# Changing a nanobody against epoxyqueuosine reductase QueH

The target is epoxyqueuosine reductase QueH from Candidatus Komeilibacteria.

Target sequence: MVKNQEKMLLHTCCAPCAIFVVQQLVEHYDLTIFFYNPNIQPDQEYQKRKAEVVNWAQKINIKIVESDYDVASWQQIINGHEDDHEGGGRCSLCFQLRLSKTAEYAQQHNYDIFTTTMSISPHKNAVVLNGIGEQASKEWQIKYLPADWKKQDGFKKAVVLSKEANFYRQDYCGCLYSLQESKSRRTLKEKYEII

Starting nanobody, numbered sequentially rather than by an antibody scheme: QVQLQESGGGLVQAGGSLRLSCKASGIESSHYTVTWYRQAPGKERELVALIIIEDNTYTVDSVKGRFTISRDNVQNTVYLEMNNLKPEDTAVYYCNAFLLREFAAYWGQGTQVTVSS

Computed backbone of the complex, before any changes:
Amino acid sequence: MVKNQEKMLLHTCCAPCAIFVVQQLVEHYDLTIFFYNPNIQPDQEYQKRKAEVVNWAQKINIKIVESDYDVASWQQIINGHEDDHEGGGRCSLCFQLRLSKTAEYAQQHNYDIFTTTMSISPHKNAVVLNGIGEQASKEWQIKYLPADWKKQDGFKKAVVLSKEANFYRQDYCGCLYSLQESKSRRTLKEKYEII
Amino acid sequence: QVQLQESGGGLVQAGGSLRLSCKASGIESSHYTVTWYRQAPGKERELVALIIIEDNTYTVDSVKGRFTISRDNVQNTVYLEMNNLKPEDTAVYYCNAFLLREFAAYWGQGTQVTVSS
């Protein structure tokens, strides 16, 4: 085991999002998965996605932290943004909550660096995500690893790995408002990889 | 108590310019995200621009090149410079601040921008 690897906290939205990203990180960091996604609804979907991440992390011997399912805090933050299009104001607030909580946990538990799987999704703006991560880094005094996991066919590679692992096929990012928008979409590729 | 106050709205002719201000008070942290939204009558509230630490900014395509967001940390104020205004820019403009340590978002009351043709 490498003795000088930095301790990294990886915010993880789901197993399909994480499988490629973990492969990029596991040889360079002492990696822990952080599952904090109060946006995922209904509860059955939340439990299904959480259970898959937990089971997968155990199989690959990666540590995992399961954080609170605090739907009420999420709803208060996105109040007034229910009708925003995916990638707009609701999603920006959702990213801010999830990345700020990740940075807080990392600081409180002596991690060296944090990052997120979220930029693997073609529907999530990596510039916005990385800006929020850098702000959280300054606020909590924890290093942030900026990344755009979509680059160099990262999204396609994640899809291939997810199919090989027989992961649950998701058809919306997780919140009920994005589910309504997703139902008006027809592409299997977009539905499978909404994260 | 955190409070945000927008100002600088008004009536302007198409092609004109306005500068909106979002002044924050009651914030102890020096680091918070500010986002400008707008809501036209009968329409959904939409993101216009956001500013994060340093020079990291994002503007939506419909206003790219016309609107610029900036921050004055001494005055605790975020600006939205709106140039070459069009009638479709008519809306109530709101600022929102996300305070990372509080895990909380705060809204201003909004300022009306009306662009006549």
């Amino acid at each position: 085991m490498v003795k000088n690897q930095e301790k990294m906290l990886l915010h993880t939205c789901c197993a399909p999002c994480a499988i490629f990203v973990v492969q990029q990180l596991v040889e360079h960091y002492d990696l822990t998965i952080f599952f904090y996604n109060p946006n995922i609804q209904p509860d059955q979907e939340y439990q299904k996605r959480k259970a898959e991440v937990v089971n997968w992390a155990q199989k690959i011997n990666i540590k995992i932290v399961e954080s609170d399912y605090d739907v009420a805090s999420w709803q208060q933050i996105i109040n007034g943004h229910e009708d925003d299009h995916e990638g707009g104001g609701r999603c920006s607030l959702c990213f801010q909550l999830r990345l700020s909580k990740t940075a807080e946990y990392a600081q409180q538990h002596n991690y060296d660096i944090f990052t997120t799987t979220m930029s693997i999704s073609p529907h999530k703006n990596a510039v916005v995500l990385n800006g929020i991560g850098e702000q959280a880094s300054k606020e909590w005094q924890i290093k942030y690893l900026p990344a755009d996991w979509k680059k160099q066919d990262g999204f396609k590679k994640a899809v291939v790995l997810s199919k090989e692992a027989n992961f649950y096929r998701q058809d919306y990012c997780g919140c009920l408002y994005s589910l309504q928008e997703s139902k008006s979409r027809r592409t299997l590729k977009e539905k499978y990889e909404i994260i | 108590q955190v409070q945000l106050q927008e100002s600088g709205g008004g009536l302007v002719q198409a092609g004109g310019s306005l500068r909106l201000s979002c002044k924050a008070s009651g914030i102890e942290s020096s680091h918070y995200t500010v986002t400008w939204y707008r809501q036209a009558p009968g329409k959904e509230r939409e993101l216009v621009a956001l500013i994060i630490i340093e020079d990291n900014t994002y503007t939506v395509d419909s206003v790219k090149g016309r609107f610029t967001i900036s921050r004055d940390n001494v005055q605790n104020t975020v600006y939205l410079e709106m140039n070459n205004l069009k009638p479709e820019d008519t809306a109530v403009y709101y600022c929102n601040a996300f305070l990372l340590r509080e895990f909380a978002a705060y809204w201003g009351q909004g300022t009306q921008v009306t662009v006549s043709s």

All structures and binding effects described here are computed predictions, and none has been measured.

## Candidate 1

What happens when we change isoleucine 52 to phenylalanine in the binder's CDR2 loop?

Result: The change is predicted to stabilize the complex greatly. Ile52 rests against target Gly131, while Phe52 also reaches Ile132. Glycine leaves an open patch on a helix, which a flat ring probably covers better. Elsewhere, binder Arg45 gains a hydrogen bond to target His81, while binder Ser29 and Thr33 lose theirs to Glu139 and Gln135. This candidate becomes the parent, the design on which further changes are made.

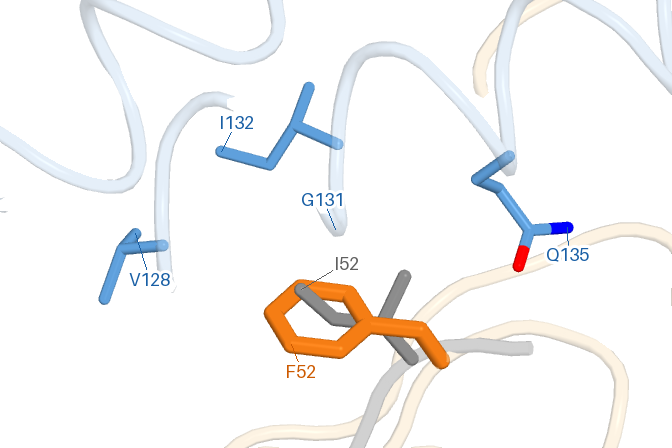
Isoleucine 52 to phenylalanine beside target Gly131 and Ile132, with the old side chain gray, the new one orange and target residues blue. In every panel, a dashed line is a polar contact in that particular model; the description keeps to bonds found in a majority of the models.

## Candidate 2

How does the binder respond to tyrosine 32 to phenylalanine, tyrosine 58 to serine and leucine 100 to glycine, one in each CDR?

Result: Together they are predicted to destabilize the complex. Ser58 loses the hydrogen bond to target Asn125 and most packing against Val127 and Val128. Gly100 keeps its backbone hydrogen bond to target Ser100 but has no side chain to cover Gln135 and Ala136. Either loss could matter, while binder position 32 stays peripheral.

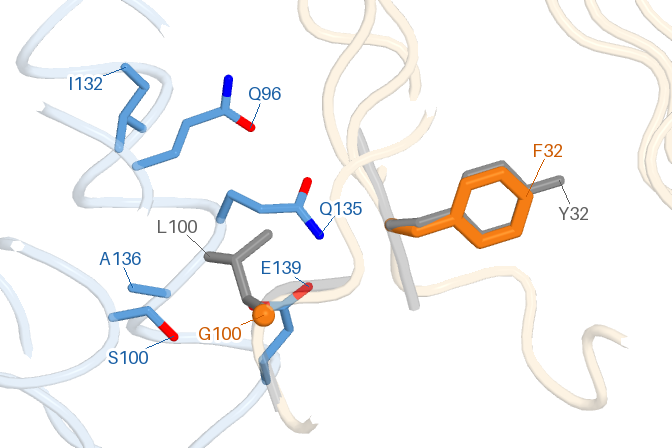
Leucine 100 to glycine and tyrosine 32 to phenylalanine, with target Ser100, Gln135, Ala136 and Glu139.

## Candidate 3

What about isoleucine 53 to tyrosine, in CDR2?

Result: Predicted stability is essentially unchanged, so the parent stays. Tyr53 keeps the backbone hydrogen bond to target Gln135 and the packing against Gln135 and Lys138, though it loses Glu134. The site seems to accept either side chain.

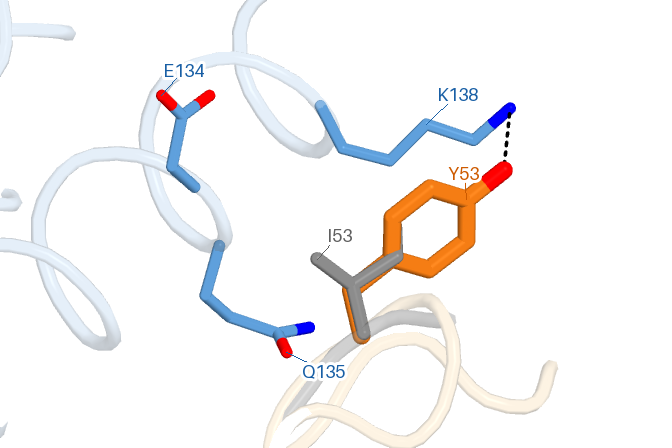
Isoleucine 53 to tyrosine near target Glu134, Gln135 and Lys138.

## Candidate 4

Suppose we change tyrosine 58 to phenylalanine, leucine 100 to serine and arginine 101 to asparagine. What follows?

Result: The set is predicted to destabilize the complex. Phe58 still packs but lacks the hydroxyl that bonds to target Asn125. In CDR3, binder Ser100 hydrogen-bonds to target Ser100 and Trp140 but leaves Gln135 and Ala136, and binder Asn101 no longer lies against Trp140. The new polar contacts apparently do not repay these losses.

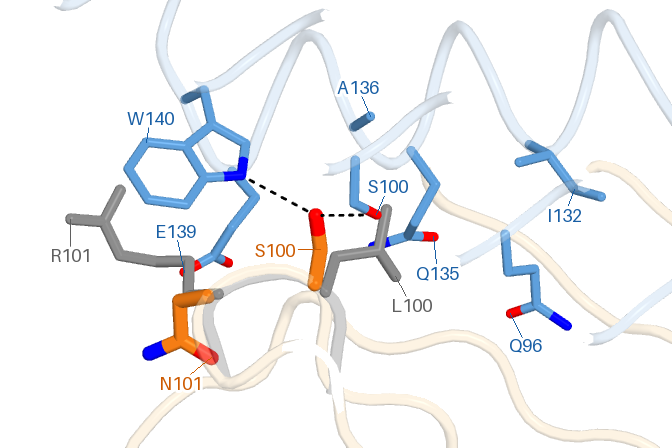
Leucine 100 to serine and arginine 101 to asparagine, with target Ser100, Glu139 and Trp140.

## Candidate 5

In CDR1, what does threonine 33 to tyrosine do?

Result: It is predicted to destabilize the complex severely. The parent's Thr33 hydrogen-bonds to target Gln96 and sits against Gln135. With tyrosine, no reliable bound arrangement emerges, plausibly because the ring cannot fit between these glutamines.

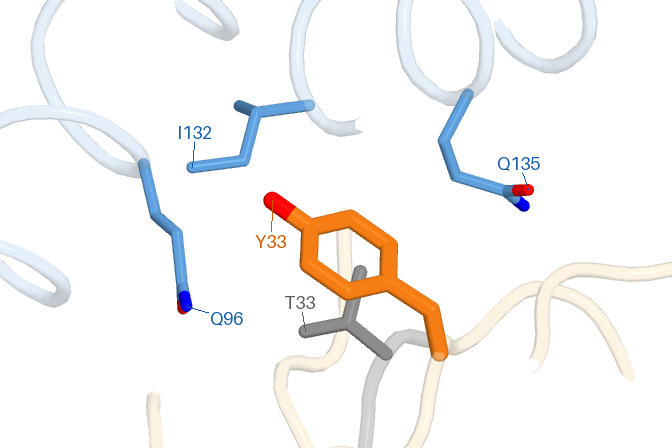
Threonine 33 to tyrosine, with target Gln96, Ile132 and Gln135.

## Candidate 6

What would you expect from tyrosine 58 to leucine, phenylalanine 98 to tryptophan and phenylalanine 103 to tyrosine?

Result: This combination is predicted to destabilize the complex strongly. Leu58 loses target Asn125. In CDR3, Trp98 keeps the same neighbors, while Tyr103 gains hydrogen bonds to target Ser100 and Glu104 but leaves Leu97 and Trp140. Binder Thr33 also loses target Gln96. Trading hydrophobic contact for polar contact may be costly, though no single change can be blamed.

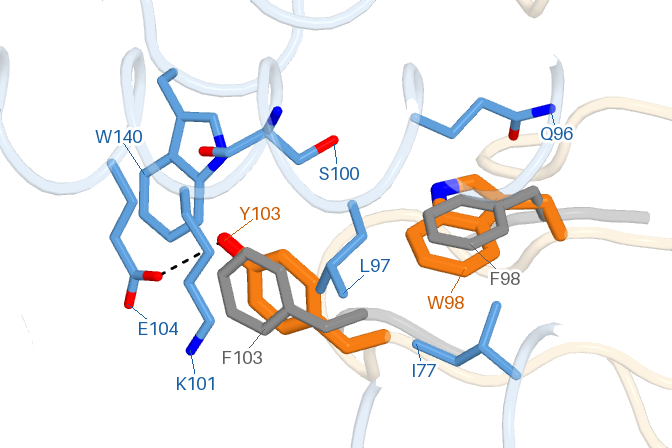
Phenylalanine 103 to tyrosine and phenylalanine 98 to tryptophan, with target Ile77, Leu97, Glu104 and Trp140.

## Candidate 7

How do threonine 33 to aspartate, leucine 100 to valine and arginine 101 to isoleucine fare together?

Result: A large destabilization is predicted. The binder cannot be placed with confidence, so its new contacts are unknown. Possible causes include a charge buried beside target Gln96 and the removal of arginine from beside the target's acidic Glu139.

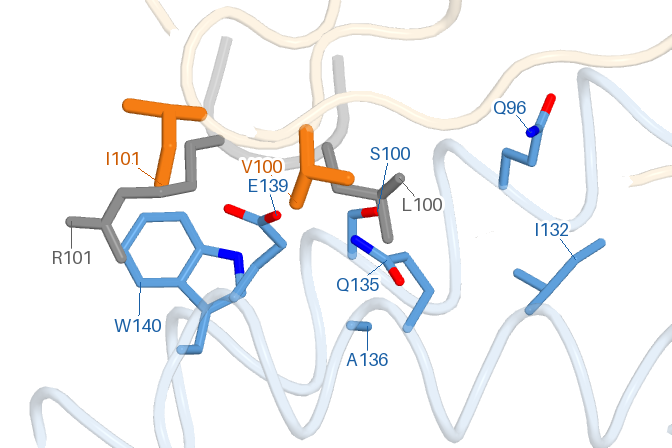
Leucine 100 to valine and arginine 101 to isoleucine, with target Ala136, Glu139 and Trp140.

## Candidate 8

What comes of histidine 31 to lysine, in CDR1?

Result: The complex is predicted to be about as stable as before, and the change is not kept. His31 only grazes target Gln135 and Glu139. Lys31 lies against Glu139 but forms no salt bridge, which may be why its charge adds little.

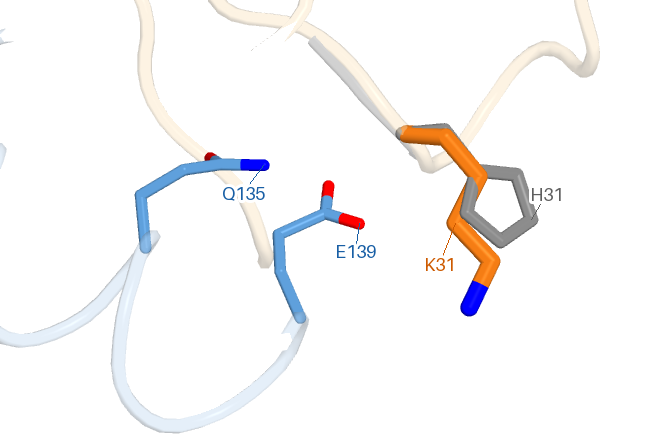
Histidine 31 to lysine near target Gln135 and Glu139.

## Candidate 9

And threonine 35 to asparagine, at the end of the same loop?

Result: This change is predicted to destabilize the complex. Thr35 hardly reaches target Gln96, and Asn35 only brushes Gln96 and Ser92. These contacts do not explain the loss.

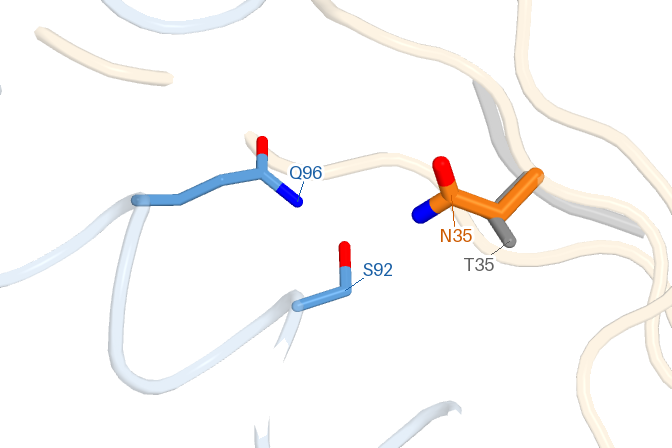
Threonine 35 to asparagine near target Ser92 and Gln96.

## Candidate 10

What if threonine 35 to asparagine comes with phenylalanine 52 to glutamine and isoleucine 53 to arginine?

Result: The trio is predicted to destabilize the complex sharply, and no dependable pose is found. Asn35 is already unfavorable alone. Beyond that, Gln52 removes the ring covering target Gly131, and binder Arg53 might be repelled by target Lys138.

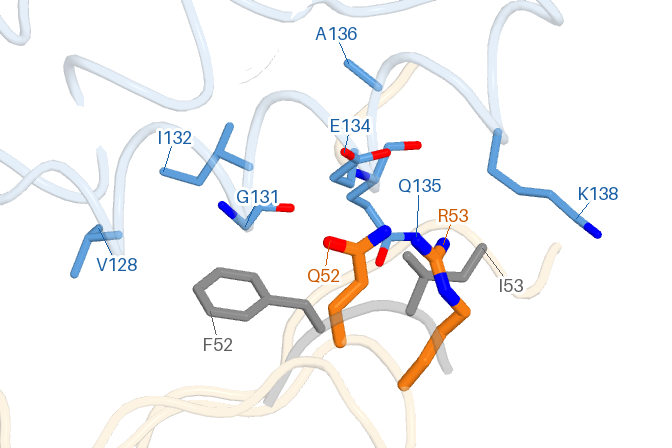
Phenylalanine 52 to glutamine and isoleucine 53 to arginine, overlaid on the parent's pose, with target Gly131, Ile132 and Lys138.

## Candidate 11

Where do isoleucine 53 to phenylalanine, tyrosine 58 to aspartate and phenylalanine 103 to histidine take us?

Result: They are predicted to destabilize the complex greatly. Asp58 still bonds to target Asn125 but loses the packing on Val127 and Val128. His103 hydrogen-bonds to target Ser100 and Glu104 but loses Leu97. Binder Phe53 makes the same contacts as the tolerated Tyr53, so the two polar replacements are the likelier causes.

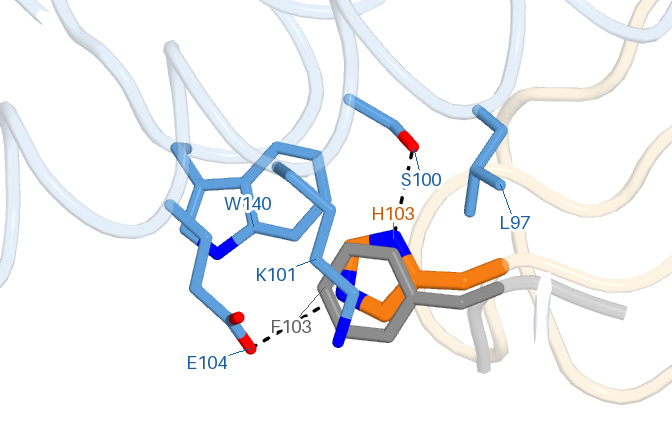
Phenylalanine 103 to histidine among target Leu97, Ser100, Lys101, Glu104 and Trp140.

## Candidate 12

What is the effect of phenylalanine 98 to methionine alone?

Result: Methionine is predicted to destabilize the complex. Phe98 contacts target Ile77, Gln96 and Leu97, whereas Met98 misses Leu97. Both are hydrophobic, so the ring's breadth and rigidity probably matter here.

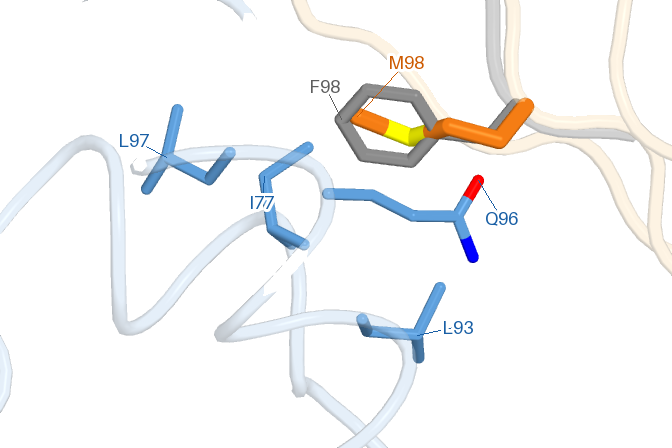
Phenylalanine 98 to methionine, with target Ile77, Leu93, Gln96 and Leu97.

## Candidate 13

Now take serine 30 to lysine, tyrosine 58 to glutamate and arginine 101 to leucine. Which way does it go?

Result: The complex is predicted to be heavily destabilized, with no trustworthy pose to inspect. The parent's Ser30 scarcely meets the target. Suspicion therefore falls on placing a charge beside target Val127 and Val128, or on removing the arginine that engages target Glu139.

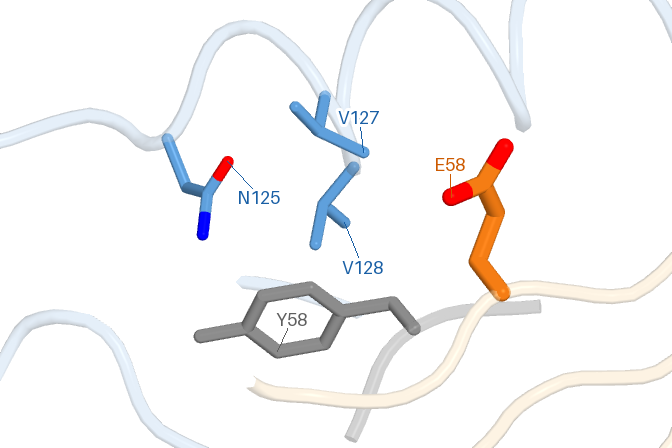
Tyrosine 58 to glutamate, with target Asn125, Val127 and Val128.

## Candidate 14

What do isoleucine 53 to phenylalanine, tyrosine 58 to phenylalanine and phenylalanine 98 to leucine do in combination?

Result: These changes are predicted to destabilize the complex severely, leaving the binder's placement uncertain. Phe58 lacks a hydroxyl for target Asn125, and Leu98 lacks the ring that spans target Ile77 and Leu97. Those losses may add up, but their shares cannot be separated.

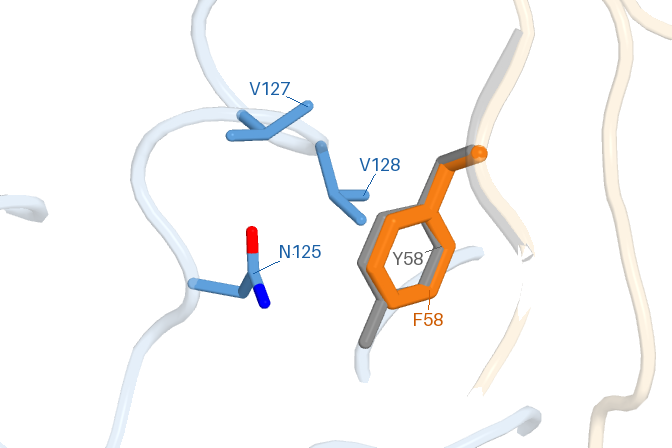
Tyrosine 58 to phenylalanine, overlaid on the parent's pose, with target Asn125, Val127 and Val128.

## Candidate 15

How about histidine 31 to threonine, isoleucine 53 to tyrosine and leucine 100 to phenylalanine?

Result: The set is predicted to stabilize the complex, and all three changes join Phe52 in the new parent. Where His31 makes only glancing contact, Thr31 hydrogen-bonds to target Gln135 and Glu139. Phe100 keeps leucine's contacts and extends to target Gln96, Ile132 and Glu139, apparently filling the space between two helices more fully. Binder Arg101 gains a salt bridge to Glu139, although binder Arg45 loses target His81. Since Tyr53 alone is neutral, the gain probably comes from Thr31, Phe100 or both.

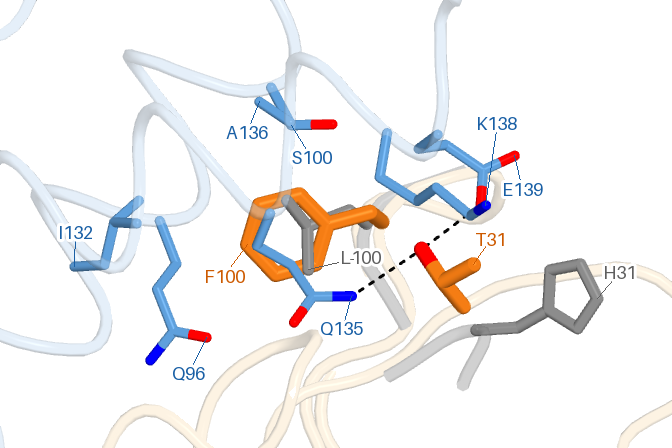
Leucine 100 to phenylalanine and histidine 31 to threonine, with target Gln96, Ile132, Gln135 and Glu139.

## Candidate 16

On this parent, what follows from serine 29 to arginine, threonine 31 to isoleucine and arginine 101 to tyrosine?

Result: Together they are predicted to destabilize the complex strongly. Arg29 gains a salt bridge to target Glu139, but binder Tyr101 loses arginine's salt bridge and hydrogen bond to that residue. Ile31 keeps its backbone bond while replacing threonine's side-chain bonds with packing. A salt bridge from elsewhere seems a poor substitute for this polar network.

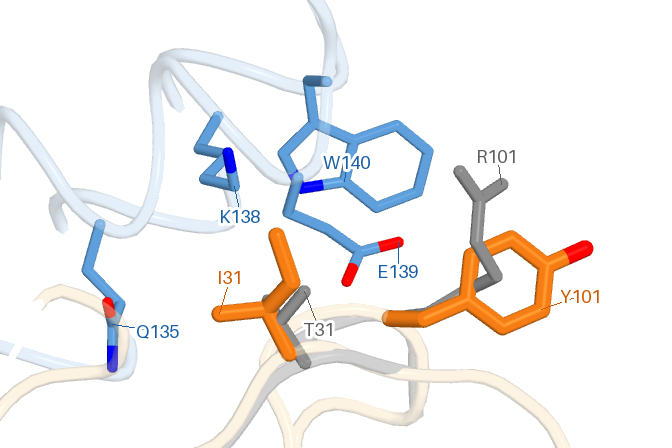
Threonine 31 to isoleucine and arginine 101 to tyrosine, with target Gln135, Lys138, Glu139 and Trp140.

## Candidate 17

What does tyrosine 58 to leucine do by itself?

Result: It is predicted to destabilize the complex. Leu58 loses the hydrogen bond to target Asn125 and only skims Val128. The binder's framework residues Tyr37 and Leu47 also lose contacts around target Gly88 and Gly89, suggesting that Tyr58 helps seat this side of the nanobody.

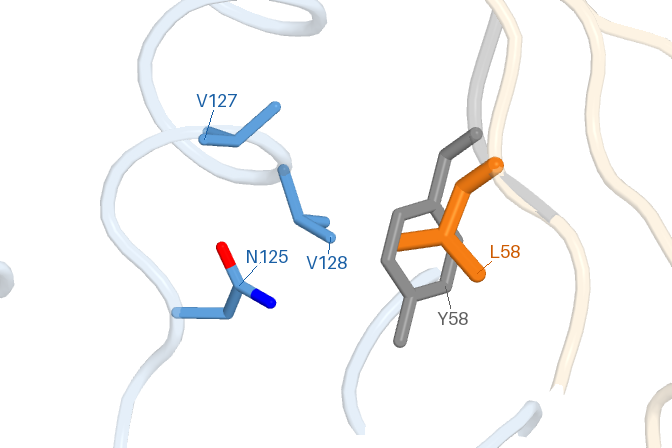
Tyrosine 58 to leucine near target Asn125, Val127 and Val128.

## Candidate 18

What happens with tyrosine 32 to arginine, tyrosine 53 to aspartate and phenylalanine 100 to leucine?

Result: This candidate is predicted to destabilize the complex. Binder Arg32 remains peripheral. Asp53 gains a salt bridge to target Lys138 but gives up its packing and the backbone bond to Gln135. Leu100 touches target Trp140 but loses Gln96, Ser100 and Ile132, and binder Thr31 loses some hydrogen bonding. The losses appear to outweigh the new charge pair.

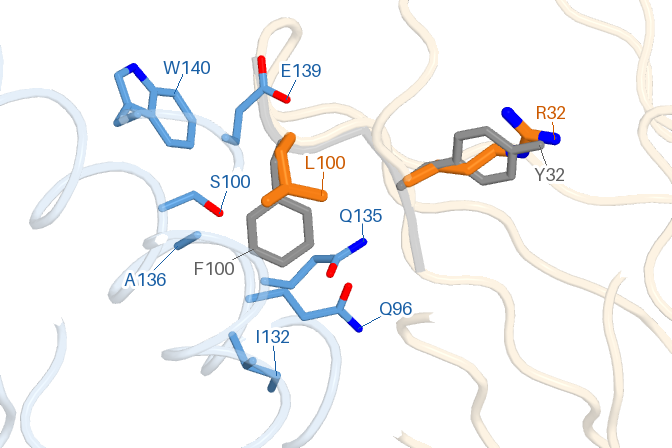
Phenylalanine 100 to leucine and tyrosine 32 to arginine, with target Gln96, Ser100, Ile132, Gln135 and Trp140.

## What does this target want from a binder?

The best design is candidate 15, which carries Thr31, Phe52, Tyr53 and Phe100. Its interface is modelled with confidence, and its complex is predicted to be far more stable than the starting one.

Final sequence: QVQLQESGGGLVQAGGSLRLSCKASGIESSTYTVTWYRQAPGKERELVALIFYEDNTYTVDSVKGRFTISRDNVQNTVYLEMNNLKPEDTAVYYCNAFLFREFAAYWGQGTQVTVSS

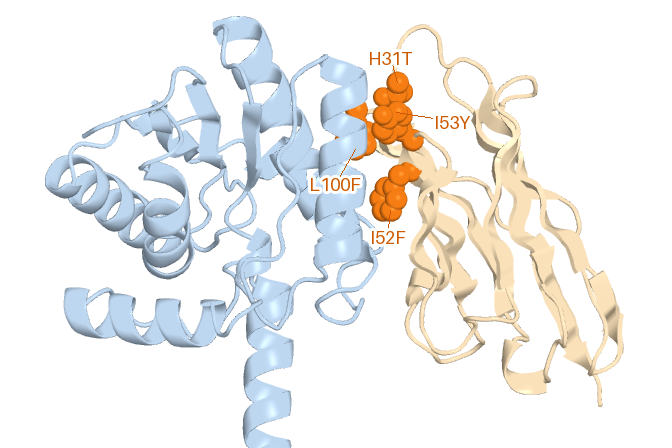
The final complex, with the target pale blue, the binder pale orange and side chains that differ from the start as orange spheres.

The predictions favor aromatic rings against the target's helices. Single changes support binder Phe52 over target Gly131 and Ile132, Phe98 against Ile77 and Leu97, and Tyr58, which both covers Val128 and bonds to Asn125. Combined changes suggest keeping binder Phe100 between the helices and Phe103 against target Leu97 and Trp140.

Around these rings, they favor well-placed polar groups: small threonines at binder positions 31 and 33 for target Gln135, Glu139 and Gln96, and arginine at 101 for target Glu139. Binder position 53 accepts isoleucine or tyrosine, and position 35 does better as threonine than asparagine. Framework Tyr37, Glu44, Leu47 and Trp107 contact the target between His81 and Gly89, but their preferences are untested.

The predictions argue against a bulky ring at binder position 33, any of the tried replacements for Tyr58 or Phe98, and giving up hydrophobic packing to gain a hydrogen bond or salt bridge.